# Designing a minibinder against a Microcystis DUF4263 domain-containing protein

Target sequence: MTREIQKLDELNVVKLFRDAGGLSHYAELQHVPDHLERPDIIARIDSITIGIEIRNLFNDEKEGSGSRDRKRRGIYESVVKTCSHIHSRRSDKWIDVHLFFSSYRDVDLIARRERKEKIAEMLVKLVEKCDPKIGDYFTLRSEKLWGPDWPEEIDFVRVIRLEGDHPPHWGYSDSFWVGETTDELIQNALDDKERNILKWRDGFDEAWVLLVLDGSVGASTLRPHEQLMNNEYLSSFDRACVMEFDGKSYRELRLRRAKV

Starting binder, 85 residues: SKIVFGYREGLLLLNKETGKEIEVTVNLDVTEDGDIYIEITVTSDDFPEETFKGAGNFKKSDVEEFLRKHGVDPSYLDDSFFDYL

The target is a DUF4263 domain-containing protein from Microcystis, possibly a single domain of it. The binder lays its first strand across the site, making backbone hydrogen bonds with target Glu252, Tyr250 and Lys248, then Thr139 and Lys144. Residues near the binder's C-terminus reach target Lys144, Lys248 and Arg223.

Every structure and binding outcome here comes from computational prediction, not measurement. Each step mutates the parent sequence, meaning the best binder so far.

## Step 1: p.Leu11Asn and p.Leu14Gln

Q: Both leucines lie in the binder's first strand. Leu11 grazes target Phe138, Thr139 and Lys144, while Leu14 bonds to the Lys144 backbone and rests on Leu145 and Trp146. Do these mutations cost us any predicted binding?

A: Yes, a great deal, and the parent stays. The variant has no reliable pose. Polar amides may be poor substitutes for leucine, especially beside the greasy Leu145 and Trp146.

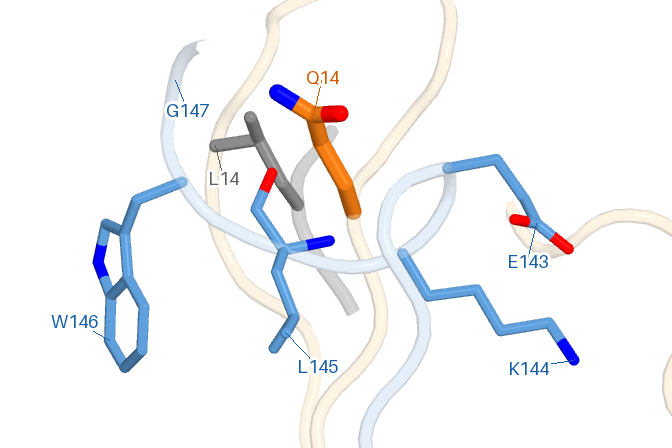
p.Leu14Gln laid onto the parent's pose near target Lys144, Leu145 and Trp146, with the old side chain gray, the new one orange and target residues blue. In every panel, a dashed line is a polar contact in that particular model; the text counts only contacts that most of the models share.

## Step 2: p.Gly6Trp and p.Leu11Ile

Q: Binder Gly6 pairs its backbone with target Tyr250, and Leu11 makes only glancing contact. Should I expect these mutations to leave binding intact, or change it?

A: Expect a change, much for the worse; neither is kept. No dependable complex emerges. Isoleucine is a conservative replacement, so tryptophan crowding the paired strands is the likelier cause, though it is not tested alone.

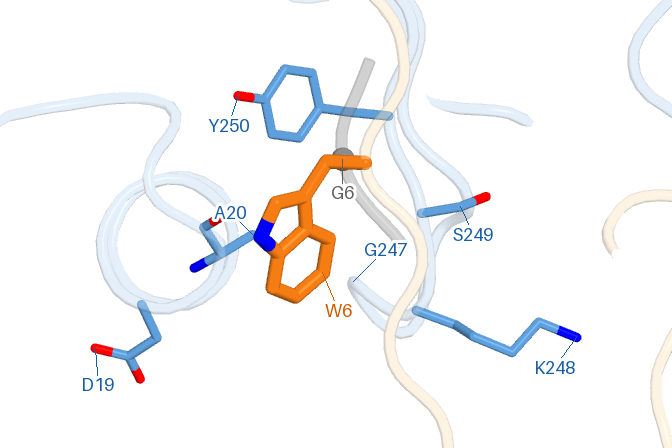
p.Gly6Trp with target Asp19, Ala20 and Gly247 through Tyr250.

## Step 3: p.Lys2Leu, p.Val4Ala and p.Glu9Gln

Q: Binder Lys2 forms a salt bridge with target Glu252, Val4 packs and pairs backbones with that same residue, and Glu9 brushes Tyr137. Would swapping the parent for this variant improve our predicted hit?

A: No, it is a large setback and is dropped. Its placement is uncertain. Removing a positive charge and shrinking the valine may together loosen the grip on Glu252.

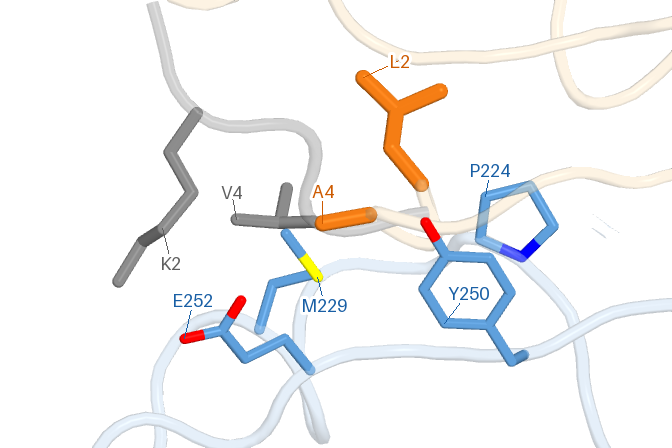
p.Val4Ala and p.Lys2Leu laid onto the parent's pose near target Tyr250 and Glu252.

## Step 4: p.Leu12Lys and p.Leu13Met

Q: In the binder's first strand, Leu12 sits against target Leu140 and Leu13 against Lys144. Does this pair cost us anything in modelled binding?

A: Yes, much is lost, so the parent stands. The variant does not dock convincingly. A charge beside hydrophobic Leu140 may be unfavorable, but methionine could share the blame.

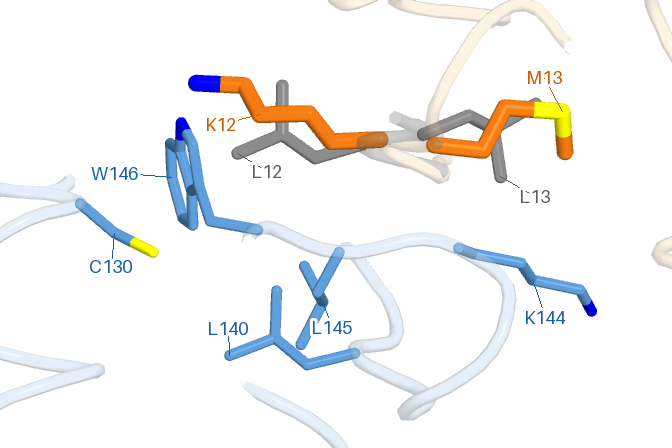
p.Leu12Lys and p.Leu13Met laid onto the parent's pose near target Leu140, Lys144 and Leu145.

## Step 5: p.Tyr7Asp, p.Glu21Met and p.Asp78Gln

Q: Binder Tyr7 covers target Lys248 and Ser249, and loop residue Asp78 forms a salt bridge with Lys248. Glu21, in the second strand, has no consistent target contact. Should I expect binding to hold or change?

A: Predicted binding falls sharply, and the mutations are discarded. With no trustworthy pose, we can only infer that losing both a ring and an opposite charge leaves Lys248 poorly held.

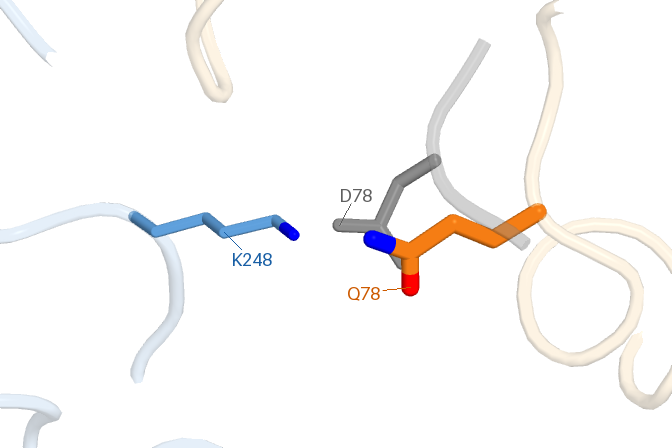
p.Asp78Gln laid onto the parent's pose beside target Lys248.

## Step 6: p.Phe5Arg, p.Leu13Asp and p.Tyr84Phe

Q: Binder Phe5 lies against target Pro224, Ser249 and Arg251, and Leu13 against Lys144. Tyr84, in the last helix, touches Arg223 and Pro224. Would this variant improve our predicted hit?

A: No, it is a major setback, and we keep the parent. The binder finds no clear position. Arginine at position 5 may repel target Arg251, and aspartate tends to destabilize strands.

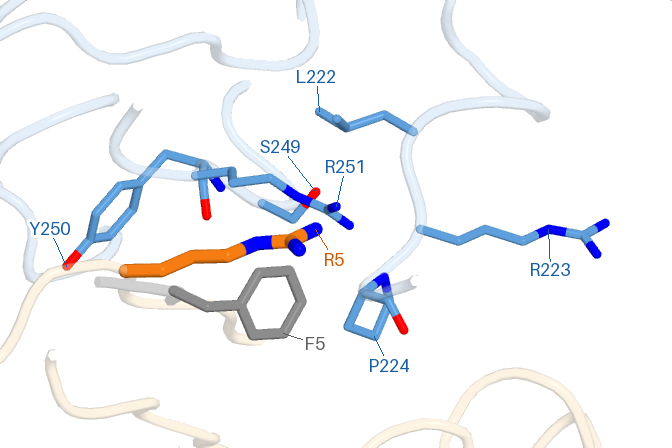
p.Phe5Arg laid onto the parent's pose near target Pro224, Ser249 and Arg251.

## Step 7: p.Phe5Tyr, p.Glu9Asp and p.Tyr84Glu

Q: Binder Phe5 contacts target Pro224, Ser249 and Arg251, Glu9 skims Tyr137, and Tyr84 leans on Arg223 and Pro224. Do these mutations cost us predicted binding?

A: No, it gains binding in the model and becomes the parent sequence. Tyr5 keeps Ser249 and Arg251, while Glu84 has no stable partner. Asp9 hydrogen-bonds to target Thr139 and forms a salt bridge with Lys248. The shorter acid may position its charge better, although the three mutations share the credit.

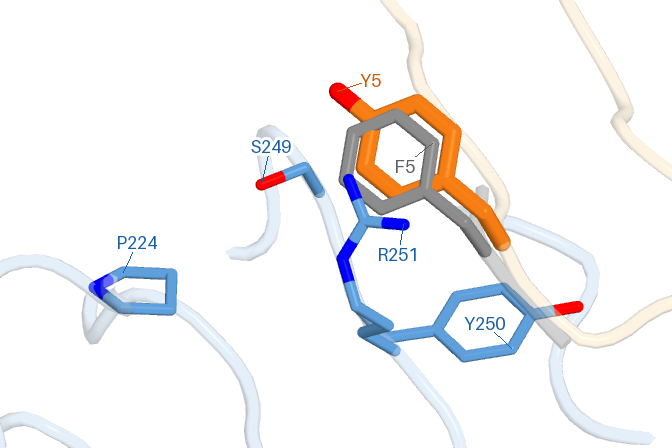
p.Phe5Tyr with target Pro224, Ser249, Tyr250 and Arg251.

## Step 8: p.Tyr5Lys, p.Arg8Tyr and p.Glu23Lys

Q: Binder Tyr5 rests on target Ser249 and Arg251. Arg8 touches Asp19, Ala20, Tyr137 and Lys248, and bonds to the Gly135 and Lys248 backbones. Glu23, in the second strand, contacts Phe138 near the like-charged Asp136. Should I expect binding to stay intact?

A: No, expect a steep decline; the parent is retained. No credible pose remains. Any relief near Asp136 may be outweighed by placing lysine beside Arg251 and removing the arginine near Asp19.

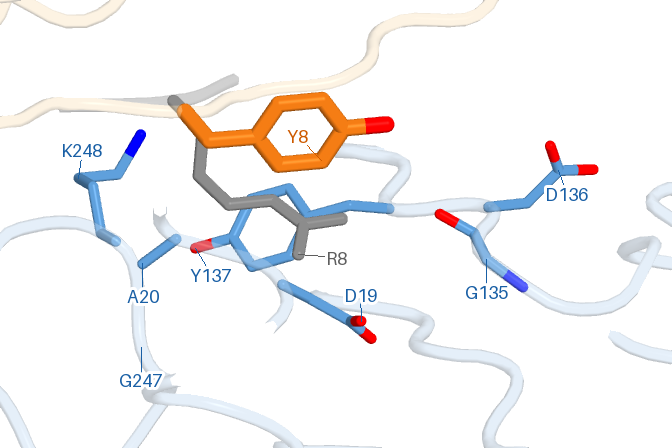
p.Arg8Tyr laid onto the parent's pose near target Asp19, Ala20, Tyr137 and Lys248.

## Step 9: p.Tyr7Trp and p.Gly10Asn

Q: Binder Tyr7 lies over target Lys248 and Ser249, and Gly10 makes backbone hydrogen bonds with Tyr137 and Thr139. Would swapping in this variant improve our predicted hit?

A: Yes, it is a predicted improvement and the new parent sequence. Trp7 covers the same residues with a broader ring. Asn10 keeps the Thr139 bond, gives up the Tyr137 bond and packs against Phe138. Binder Leu12 gains a backbone bond to Thr139, and Glu23 no longer sits close to target Asp136. A snugger strand may explain the gain, but neither mutation is isolated.

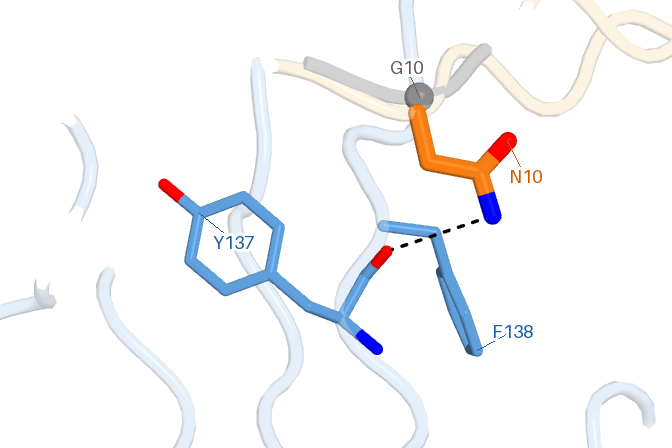
p.Gly10Asn beside target Tyr137 and Phe138.

## Step 10: p.Asp78Pro and p.Glu84Asp

Q: In this parent, binder Asp78 forms a salt bridge with target Lys248, and Glu84 now forms one with Arg251. Do these mutations cost us modelled binding?

A: Yes, heavily, so neither is carried forward. Both new residues lack lasting target contacts, and binder Leu12 loses its bond to Thr139. Proline has no charge, and aspartate may be too short to reach Arg251. A new bridge from binder Asp9 to target Arg158 apparently does not compensate.

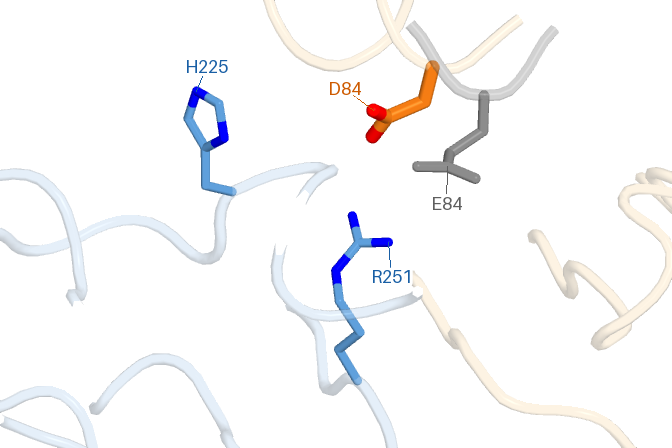
p.Glu84Asp near target His225 and Arg251.

## Step 11: p.Asp9Trp, p.Leu11Gln and p.Lys16Ile

Q: Binder Asp9 engages target Thr139 and Lys248, and Leu11 rests on Thr139. Loop residue Lys16 bonds to the Leu145 backbone and touches Trp146 and Gly147. Should I expect binding to hold or change?

A: Expect it to change, greatly for the worse, leaving the parent in place. The docking is unreliable. Tryptophan cannot reproduce the aspartate's salt bridge, which is one plausible cause among the three mutations.

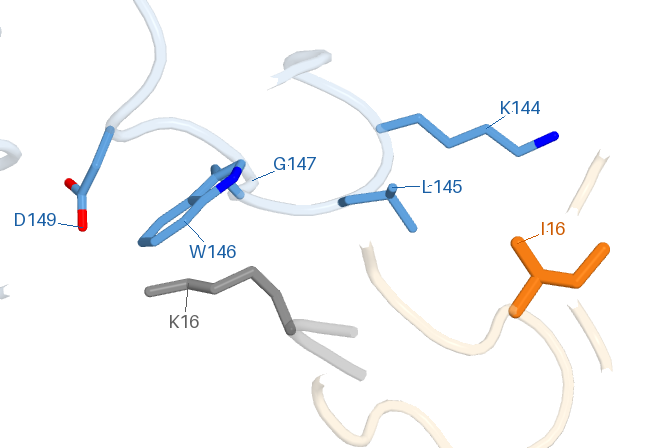
p.Lys16Ile laid onto the parent's pose near target Leu145, Trp146, Gly147 and Asp149.

## Step 12: p.Gly6Val, p.Arg8Trp and p.Lys16Asn

Q: Binder Gly6 pairs with target Tyr250. Arg8 touches Asp19, Ala20 and Tyr137 and bonds to the Gly247 and Lys248 backbones, while Lys16 holds Leu145 through Gly147. Would this variant improve our predicted hit?

A: No, it is a large setback and is set aside. Val6 and Trp8 keep their backbone bonds, but Trp8 leaves Asp19, and Asn16 merely grazes Asp149. Binder Asp78, Asp83 and Glu84 lose their salt bridges to target Lys248, Arg223 and Arg251. Added bulk in the strand may displace the acidic C-terminus.

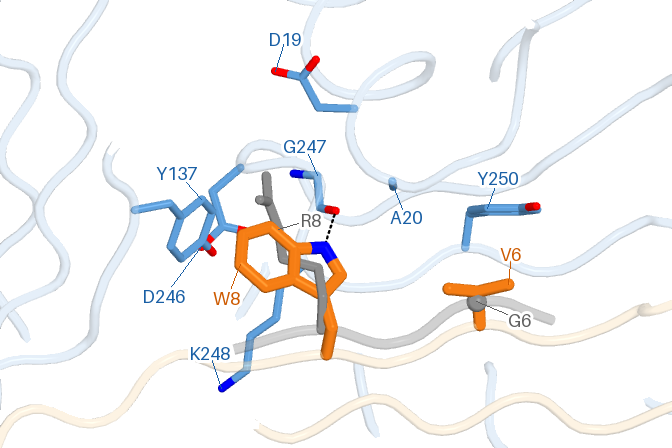
p.Arg8Trp and p.Gly6Val with target Asp19, Ala20, Tyr137, Lys248 and Tyr250.

## Step 13: p.Tyr5Phe, p.Asp9Glu and p.Lys16Leu

Q: Binder Tyr5 contacts target Ser249 and Arg251, Asp9 engages Thr139 and Lys248, and Lys16 lies along Leu145 through Gly147. Does restoring two starting residues while mutating the lysine cost us predicted binding?

A: Yes, a lot, and the parent remains. The binder shifts. Phe5 keeps only Arg251, Glu9 still bonds to Thr139 but loses the Lys248 salt bridge, and Leu16 moves to Asp149 and Trp150. Binder Leu14 also leaves target Trp146. Side-chain length may matter at position 9, though the shift could stem from any of these mutations.

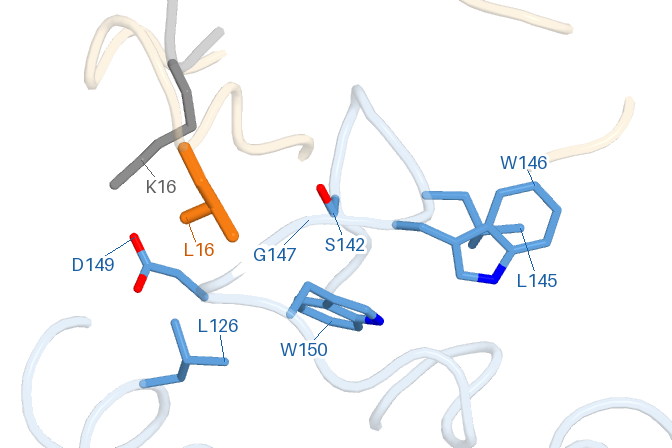
p.Lys16Leu near target Leu145, Trp146, Asp149 and Trp150.

## Step 14: p.Arg8Asn and p.Leu12Lys

Q: Binder Arg8 reaches target Asp19, Ala20 and Tyr137 and bonds to Gly247 and Lys248. Leu12 packs against Phe138 and Leu140 and pairs with Thr139. Should I expect binding to stay intact or change?

A: Expect a change, far for the worse; the variant is not kept. Asn8 hydrogen-bonds to Tyr137, Gly247 and Lys248 but no longer reaches Asp19 or Ala20, and binder Glu84 loses target Arg251. Lys12 keeps the leucine's contacts, so contacts alone do not fully explain the drop. As in step 4, a charge on this hydrophobic patch may be costly.

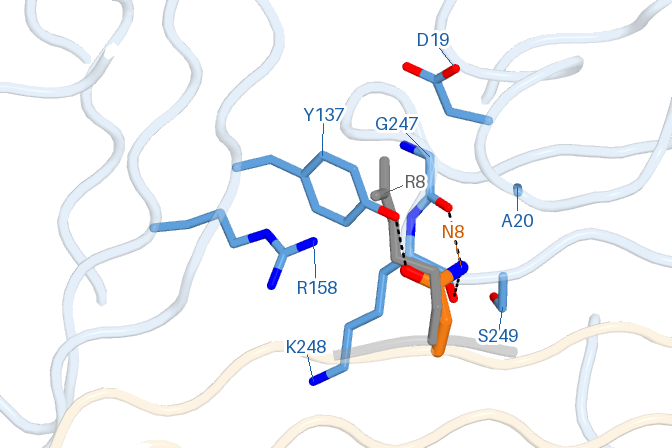
p.Arg8Asn with target Asp19, Ala20, Tyr137, Gly247 and Lys248.

## The resulting design

The best design comes from step 9 and carries p.Phe5Tyr, p.Tyr7Trp, p.Glu9Asp, p.Gly10Asn and p.Tyr84Glu. It is predicted to bind far better than the start, with a confidently modelled interface.

Final binder sequence: SKIVYGWRDNLLLLNKETGKEIEVTVNLDVTEDGDIYIEITVTSDDFPEETFKGAGNFKKSDVEEFLRKHGVDPSYLDDSFFDEL

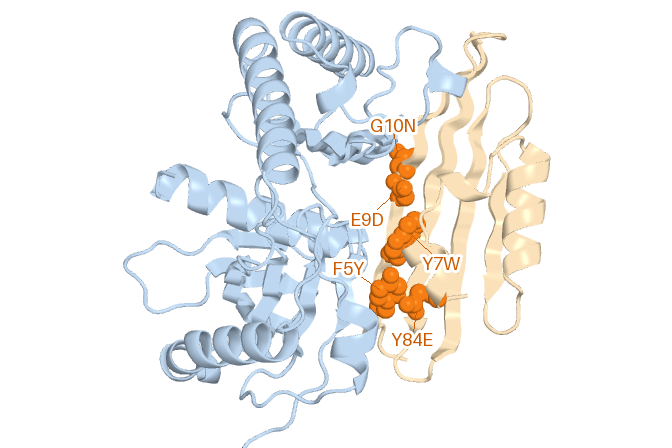
The whole final complex, with the target pale blue, the binder pale orange and side chains that differ from the start as orange spheres.

## What this target wants

The predictions favor a strand whose backbone pairs with target Glu252, Tyr250, Lys248 and Thr139. Along it, they favor rings at binder positions 5 and 7, against target Arg251 and Lys248, and glycine at 6. Arg8 reaches target Asp19, the short acid Asp9 links Thr139 and Lys248, and Asn10 meets Phe138. Leucines at 11 through 14 cover the stretch from target Phe138 to Trp146.

Around that strand, the predictions favor binder Lys2 facing target Glu252 and Lys16 beside Trp146. They also favor binder Asp78, Asp83 and Glu84 opposite target Lys248, Arg223 and Arg251, respectively.

They disfavor variants with a positive charge at binder position 5 or 12, bulk at 6, replacements for Arg8, Leu11 or Lys16, or a lost or shortened acid at 78 or 84. Because every step combines mutations, these preferences are inferences from the combinations tried.